The surface covered by the binder combines a β-strand, the loop that follows it and neighbouring hydrophobic side chains from a helix, with a proline-rich stretch near the N-terminus alongside. It belongs to a bacterial glycosyl hydrolase family 13 catalytic domain-containing protein, and its partner is a 75-residue minibinder. All structures and binding outcomes here are computed predictions, not measurements.

Target sequence: MRRVPSPPSSTYRLQFHAGFTFEDARRLVQYLHDLGISHIYASPYLRARSGSMHGYDVADPSSLNPELGTEEDYDRLVDELRRHGMGQIVDIVPNHMGIGDPGNYRWRDVLENGPASIYARFFDINWRPMLSQPQDQLKLVVPTLGDQYGKVLESGELSIEYVAGAFSIAYYDHRFPVAPDTYPMVLEGVFARLEDELGHRQEQVQELASILTAIRHLPPREMLDADAMEERNREKEIAKRRIQALHELCAPFRSGLDVELGLMNGRKGEPSSFDRLDVLIEAQSYRLAFWRVAAEEINYRRFFDINELAAVRMEDPTVFNDTHRLLLRLVGEGKIQGLRIDHPDGLRDPAAYFHRLQDS

Starting binder: GDDDMEMTIFILEMDSDDPDEKPFYVIVEFGGEEYQYLAILRDNEVFLYNLDGKPEIEKIVKAIKRMVYLLFGDH

In silico complex, binder last:
């Protein structure tokens, strides 16, 4: 007769946030042990949106939340638990991610590269809505604007900015990445200025010409075969590194770029001054929409219709392995003894997913 | 319907007398009810034993087997 185990009778909930870290928890372990506690019961501690007080809005499940401490801090907590014969139980959130935080680099790559993103398969996006207009095909709806797009644009609330080899559209605290194949809409003007100032044979002028050629050869965002997507993913990142190196090395490039960005950002009160920025934004793999009226147009699956929580395709084995790699390592290393899993039945096709894992 | 109900699975690995098995205590909250199971992982297959005598719900059984296998199985 198999012995029936009892539930742990001595768990203690720890709510992790920036004000109560892994080190704070480590300092409590002796006290909890003396109370007879057998397991701590941790709130989610993978990287959440910055400033999260609860941790359930996970932005990057591949890393520990840096607001709670370093991996070394985490390991010291685990070591202290082990010294006292204690364990840990952890809340995990497999079926959604917090989007809109810079730490969610997977969602940012989808905004940047559209259906060609190597992370597009992580999310449940309808790139070709049956009743959409042709110009809305292959675009992710982003429901963040505080008013209609045209009004927001002409009020000067949207701008392009440069950071570390890449361009983004800024809207208050939001940053929407610019697709690399649209960088020539900025960089061709910079090239013309650089060529005029330095001459066409100058080394840095030739480097920018080469960068532009590499960008023009990127596999397009509509090319979805695996080899094209991997080539695009590799080559776009190389292009960004070359742009940043040029930016660091070449003062005329920095100056020309500042002028071109200023021209694109327009001037309030002069509607046509925003025409270049409008063309650039229209070329992206996303459509910026007024949040009050976007609900019927949103084309990604949400958790409980919360715009900031995108559903994750856990049934895809690539998605599961990527998003659970850290968790599985911690479990396999004996650092986690129990788990609480929220909404584990949210997978679209659990039976198919289970069979796929058995076959691998 | 059942698709709208929240499900939460609690899984705790327990000590085992048999080195070929990994036993787990499992609690599922679903539809305002609590369901208790013993899950045994053996040869990458999950066997469930009902601990509370409640009728088995297919959605719950599938979810437990999937989560135990995914989180604690050999991959």
């Amino acid at each position: 007769m198999r012995r029936v185990p009892s539930p742990p009778s001595s768990t203690y909930r720890l709510q992790f946030h920036a004000g109560f870290t892994f080190e704070d928890a480590r300092r409590l372990v002796q006290y909890l042990h003396d109370l007879g506690i057998s397991h701590i019961y941790a709130s989610p501690y993978l990287r959440a949106r910055s400033g999260s007080m609860h941790g359930y809005d996970v932005a990057d499940p591949s890393s520990l939340n840096p607001e709670l401490g370093t991996e070394e801090d985490y390991d010291r907590l685990v070591d202290e638990l082990r010294r006292h014969g204690m364990g840990q139980i952890v809340d995990i959130v497999p079926n959604h991610m917090g989007i809109g935080d810079p730490g969610n680099y997977r969602w940012r790559d989808v905004l940047e590269n559209g259906p060609a993103s190597i992370y597009a398969r992580f999310f449940d996006i309808n790139w070709r809505p049956m009743l959409s207009q042709p110009q809305d095909q292959l675009k992710l709806v982003v429901p963040t604007l505080g008013d209609q797009y045209g009004k927001v644009l002409e009020s000067g609330e949207l701008s392009i900015e440069y950071v570390a080899g890449a361009f983004s559209i800024a809207y208050y605290d939001h940053r929407f990445p610019v697709a690399p194949d649209t960088y020539p809409m900025v960089l061709e003007g910079v090239f013309a200025r650089l060529e005029d100032e330095l001459g066409h044979r100058q080394e840095q002028v030739q480097e920018l010409a080469s960068i532009l050629t590499a960008i023009r050869h990127l596999p397009p965002r509509e090319m979805l075969d695996a080899d094209a997507m991997e080539e695009r993913n590799r080559e776009k990142e190389i292009a960004k590194r070359r742009i940043q190196a040029l930016h660091e090395l070449c003062a005329p490039f920095r100056s020309g770029l500042d002028v071109e960005l200023g021209l694109m950002n327009g001037r309030k009160g002069e509607p046509s001054s925003f025409d270049r920025l409008d063309v650039l934004i229209e070329a992206q793999s996303y459509r910026l929409a007024f949040w009050r009226v976007a609900a019927e147009e949103i084309n990604y699956r949400r958790f409980f219709d919360i715009n900031e929580l995108a559903a994750v395709r856990m049934e895809d084995p690539t998605v599961f392995n990527d998003t659970h790699r850290l968790l599985l390592r911690l479990v396999g290393e004996g650092k986690i003894q129990g788990l609480r899993i929220d909404h584990p039945d949210g997978l679209r096709d659990p039976a198919a997913y289970f069979h796929r894992l058995q076959d691998s | 319907g059942d698709d709208d109900m929240e499900m939460t699975i609690f899984i705790l690995e327990m000590d085992s007398d048999d080195p070929d098995e990994k036993p787990f205590y499992v609690i599922v909250e679903f539809g305002g009810e609590e369901y208790q199971y013993l899950a045994i992982l053996r040869d990458n297959e999950v066997f469930l034993y009902n601990l509370d005598g409640k009728p088995e719900i297919e959605k719950i059984v599938k979810a437990i087997k999937r989560m135990v296998y995914l989180l604690f199985g050999d991959h």

The binder's first strand pairs with the target's strand, with backbone hydrogen bonds from binder Ile9, Ile11 and Glu13 to target Ile341, Leu339 and Gln337, respectively. The binder's helix adds hydrophobic contacts through Met67, Leu70, Leu71 and Phe72. Each mutant is made from, and compared with, the best design so far, called the reference.

The binder bearing Tyr69Trp is predicted to engage the target about as tightly as the reference, here the starting design. Neither ring makes a lasting target contact from this helix position, so the larger one apparently has nothing to add. Tyr69 stays.

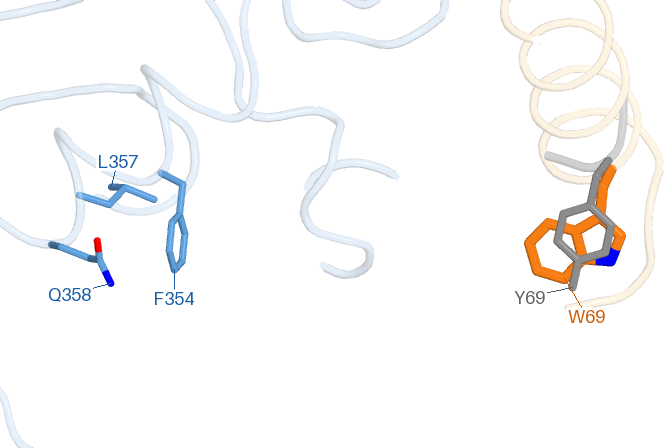
Tyr69Trp, with the old side chain in gray, the new one in orange, and target Phe354, Leu357 and Gln358 in blue. Dashes in these pictures mark polar contacts in a single prediction; a bond that most other predictions lack is treated as absent in the text.

At the same position, Tyr69Thr keeps predicted binding steady. The small polar threonine also forms no stable contact, although binder Leu71 now touches target Ile92. Tolerance of both a larger and a smaller residue suggests that position 69 contributes little. The reference is unchanged.

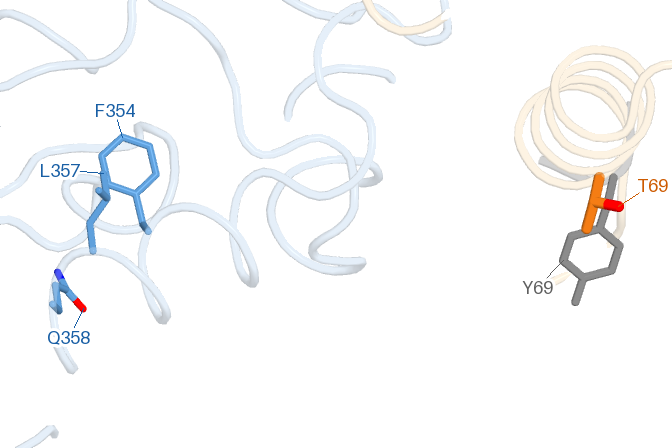
Tyr69Thr, shown with target Phe354, Leu357 and Gln358.

Ile9Leu makes the binder bind better in the model. Like isoleucine, leucine at this first-strand position forms a backbone hydrogen bond with target Ile341 and rests against Ile341 and Pro344. The contacts do not explain the gain, though moving the side chain's branch away from the backbone may improve the fit. This mutant becomes the reference.

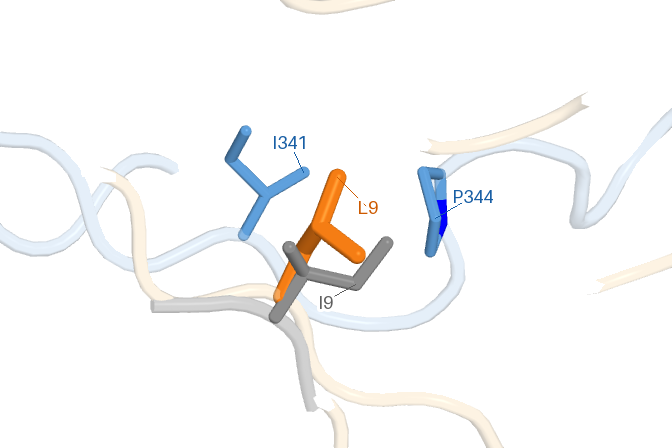
Ile9Leu beside target Ile341 and Pro344.

When Lys22Arg is introduced into the reference, computed binding holds steady. The edit preserves a positive charge on the binder's second strand, where neither residue consistently reaches the target. It is not carried forward.

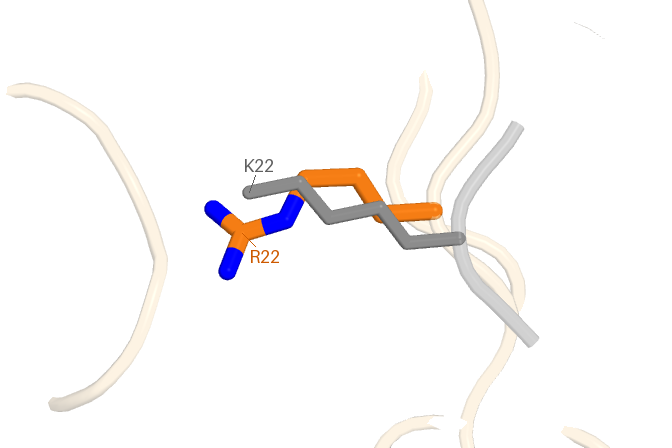
Lys22Arg, with no target residue near enough to draw.

The Phe72Leu mutant is expected to hold the target about as tightly as the reference does. In the binder's helix, Phe72 lies against target Val331 and Leu339, which the smaller leucine only grazes. Elsewhere, binder Leu71 gains contact with target Phe320 and Leu328, and binder Glu13 with target Gln337, while binder Leu51 leaves target Val4. These changes may cancel out, and Phe72 remains.

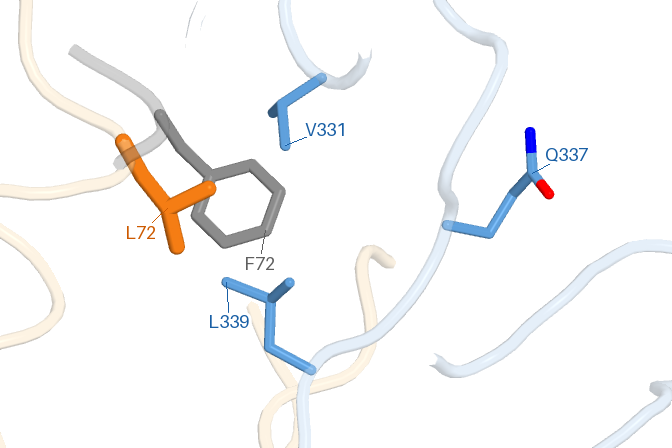
Phe72Leu with target Val331, Gln337 and Leu339.

In the first strand, Thr8Arg lowers predicted binding. Threonine sits against target Arg340 and hydrogen-bonds to target Asp342. Arginine makes a salt bridge with Asp342 but also brings its positive charge close to Arg340, and that repulsion plausibly outweighs the attraction. Thr8 is kept.

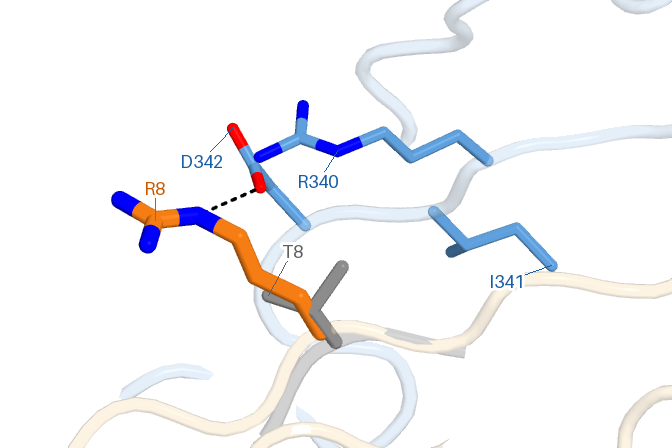
Thr8Arg alongside target Arg340, Ile341 and Asp342.

Glu21Asp makes the design a worse binder in the prediction. From a binder loop, glutamate forms a salt bridge with target Arg2. Aspartate has the same charge but is one carbon shorter, and seems unable to reach. Binder Leu51 also loses target Val4, and new contacts from binder Met14 and Pro23 to the target's proline-rich stretch apparently do not compensate. Glu21 stays.

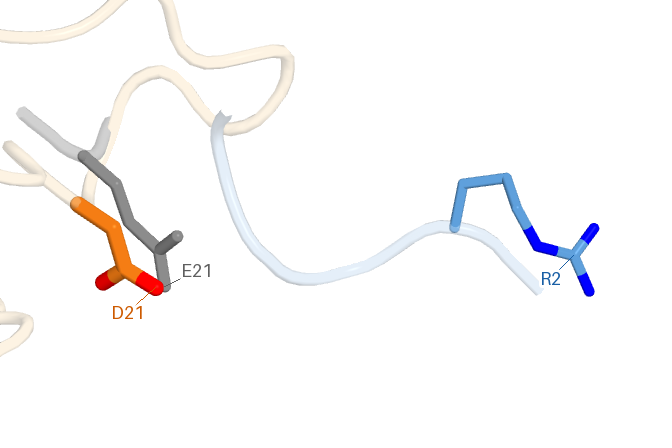
Glu21Asp and target Arg2.

With Glu13Ile introduced into the reference, modelled binding improves. This first-strand position keeps its backbone hydrogen bond to target Gln337, and isoleucine adds packing against target Val331 and Gln337. A branched hydrophobic residue, well suited to strands, probably fits beside Val331 better than a charged one. Nearby contacts rearrange too, with binder Phe10 trading target Ile89 for Arg340. The new reference carries both Leu9 and Ile13.

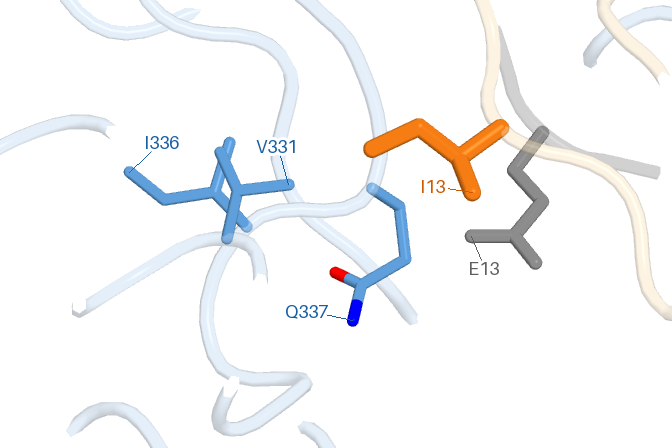
Glu13Ile with target Val331, Ile336 and Gln337.

The binder bearing Asp17Trp is predicted to engage the target less tightly than the reference does. Asp17 lies in a loop without a steady target partner, and tryptophan merely brushes target Arg2. Meanwhile, binder Glu21 loses its salt bridge to that arginine, a likely cost even though binder Leu70 gains contact with target Met314. The edit is dropped.

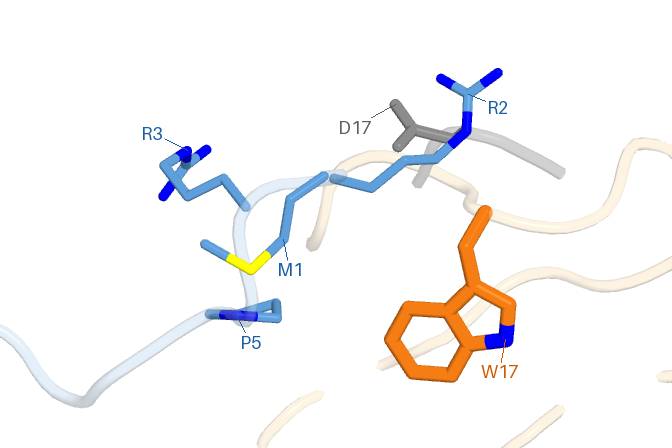
Asp17Trp with target Met1, Arg2, Arg3 and Pro5.

In the loop after the first strand, Met14Val leaves computed binding about level. Both side chains lean on target Pro5, suggesting that a smaller hydrophobic group is enough for this contact. The reference retains Met14.

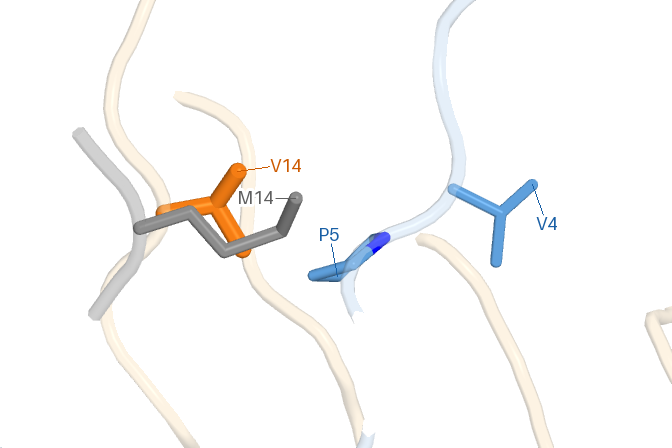
Met14Val near target Val4 and Pro5.

Leu70Ser makes the binder bind worse, according to the model. Both residues touch target Phe320 from the binder's helix, so the identity of the partner does not explain the decline. Small, polar serine presumably covers the aromatic ring less well than leucine, which is kept.

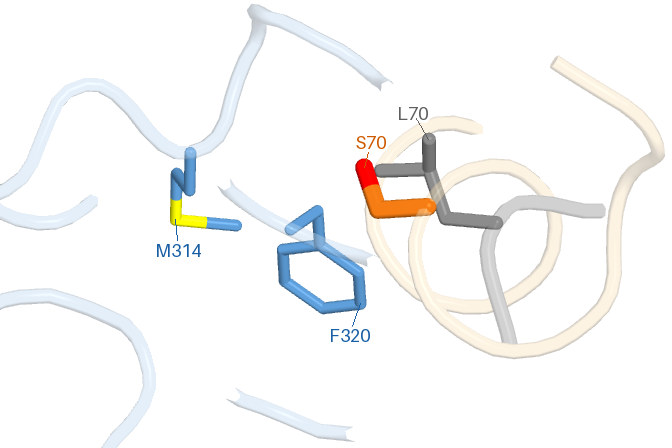
Leu70Ser with target Met314 and Phe320.

When Ile11Pro enters the reference, predicted binding declines sharply. Ile11, in the middle of the first strand, makes a backbone hydrogen bond with target Leu339 and packs against target Ile341. Proline loses both interactions and touches target Val331 instead. The binder shifts on the target: its Met7 loses a backbone bond to target His343, which binder Asp4 and Met5 now engage, and its Thr8 parts from target Arg340 and Asp342. Proline has no backbone amide hydrogen to donate, so it probably disrupts the strand pairing. Ile11 stays.

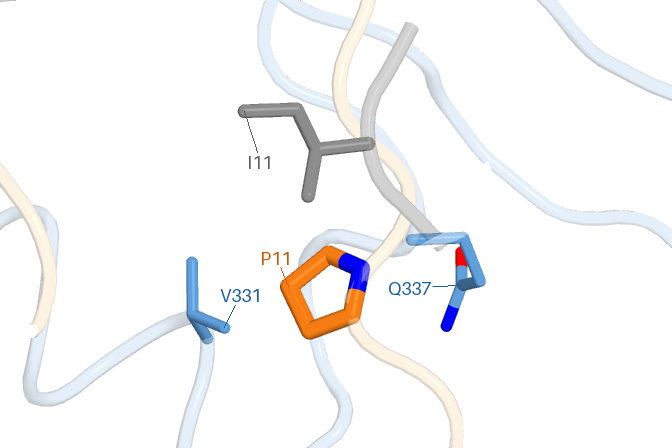
Ile11Pro with target Val331 and Gln337, the old binder overlaid on the new pose.

The Leu9Tyr mutant is expected to engage the target far less tightly than the reference does. The backbone bond to target Ile341 survives, but tyrosine lies against target Ile341 and His343 instead of Pro344. Its strand neighbours are affected too: binder Met7 loses packing with target Pro344, Thr8 its hydrogen bond to target Asp342, and Ile11 its packing with target Ile341. A space that accepts isoleucine and favors leucine seems too tight for the ring. Leu9 is retained.

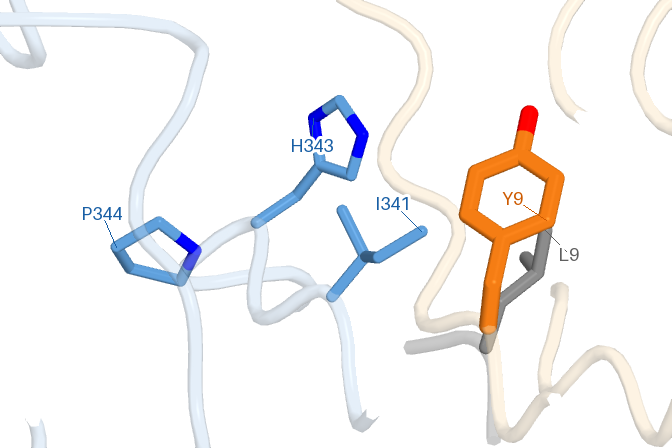
Leu9Tyr with target Ile341, His343 and Pro344.

On the binder's helix, Lys59Arg raises predicted binding. Lysine only skims target Asp345, whereas arginine forms a salt bridge with it, and binder Leu51 regains contact with target Val4. Arginine also approaches the positive target Arg348, but here the new salt bridge appears to outweigh the repulsion. The edit is carried forward.

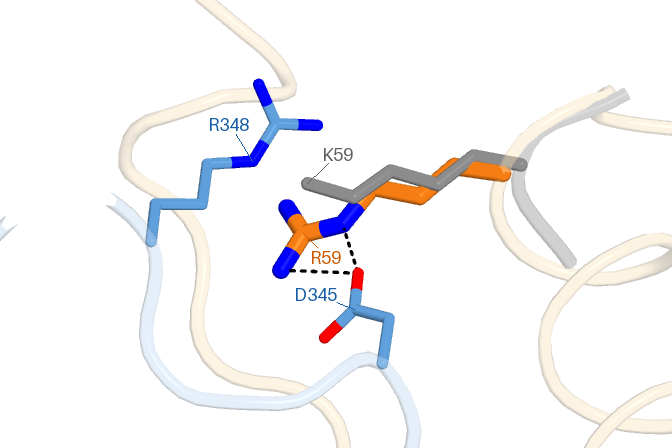
Lys59Arg with target Asp345 and Arg348.

The best design overall combines Ile9Leu, Glu13Ile and Lys59Arg. It is predicted to bind far better than the start, and its interface is modelled with confidence.

Final binder: GDDDMEMTLFILIMDSDDPDEKPFYVIVEFGGEEYQYLAILRDNEVFLYNLDGKPEIERIVKAIKRMVYLLFGDH

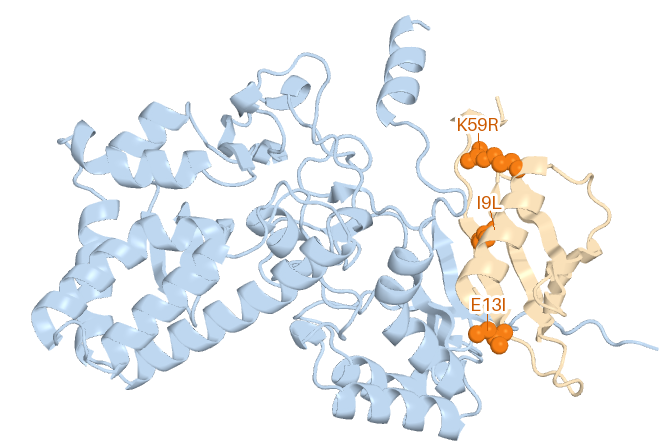
The final complex, with the target in pale blue, the binder in pale orange and the side chains that differ from the start as orange spheres.

The predictions favor a binder whose residues 7 to 13 pair backbone to backbone with the target from His343 to Gln337. Along that binder segment they prefer threonine at 8, leucine at 9, and isoleucine at 11 and 13. On the binder's helix, they favor hydrophobic cover from Met67, Leu70 and Leu71, plus arginine at 59 to reach target Asp345. Glutamate at binder position 21 also seems worth keeping, although its bridge to target Arg2 is not a steady contact in the final model. Binder positions 14, 22, 69 and 72 tolerate the substitutions tried. The binder features to avoid, on these predictions, are proline within the paired strand, a bulky ring at 9 or 17, a positive charge at 8 beside target Arg340, a shorter acid at 21 and a small polar residue at 70.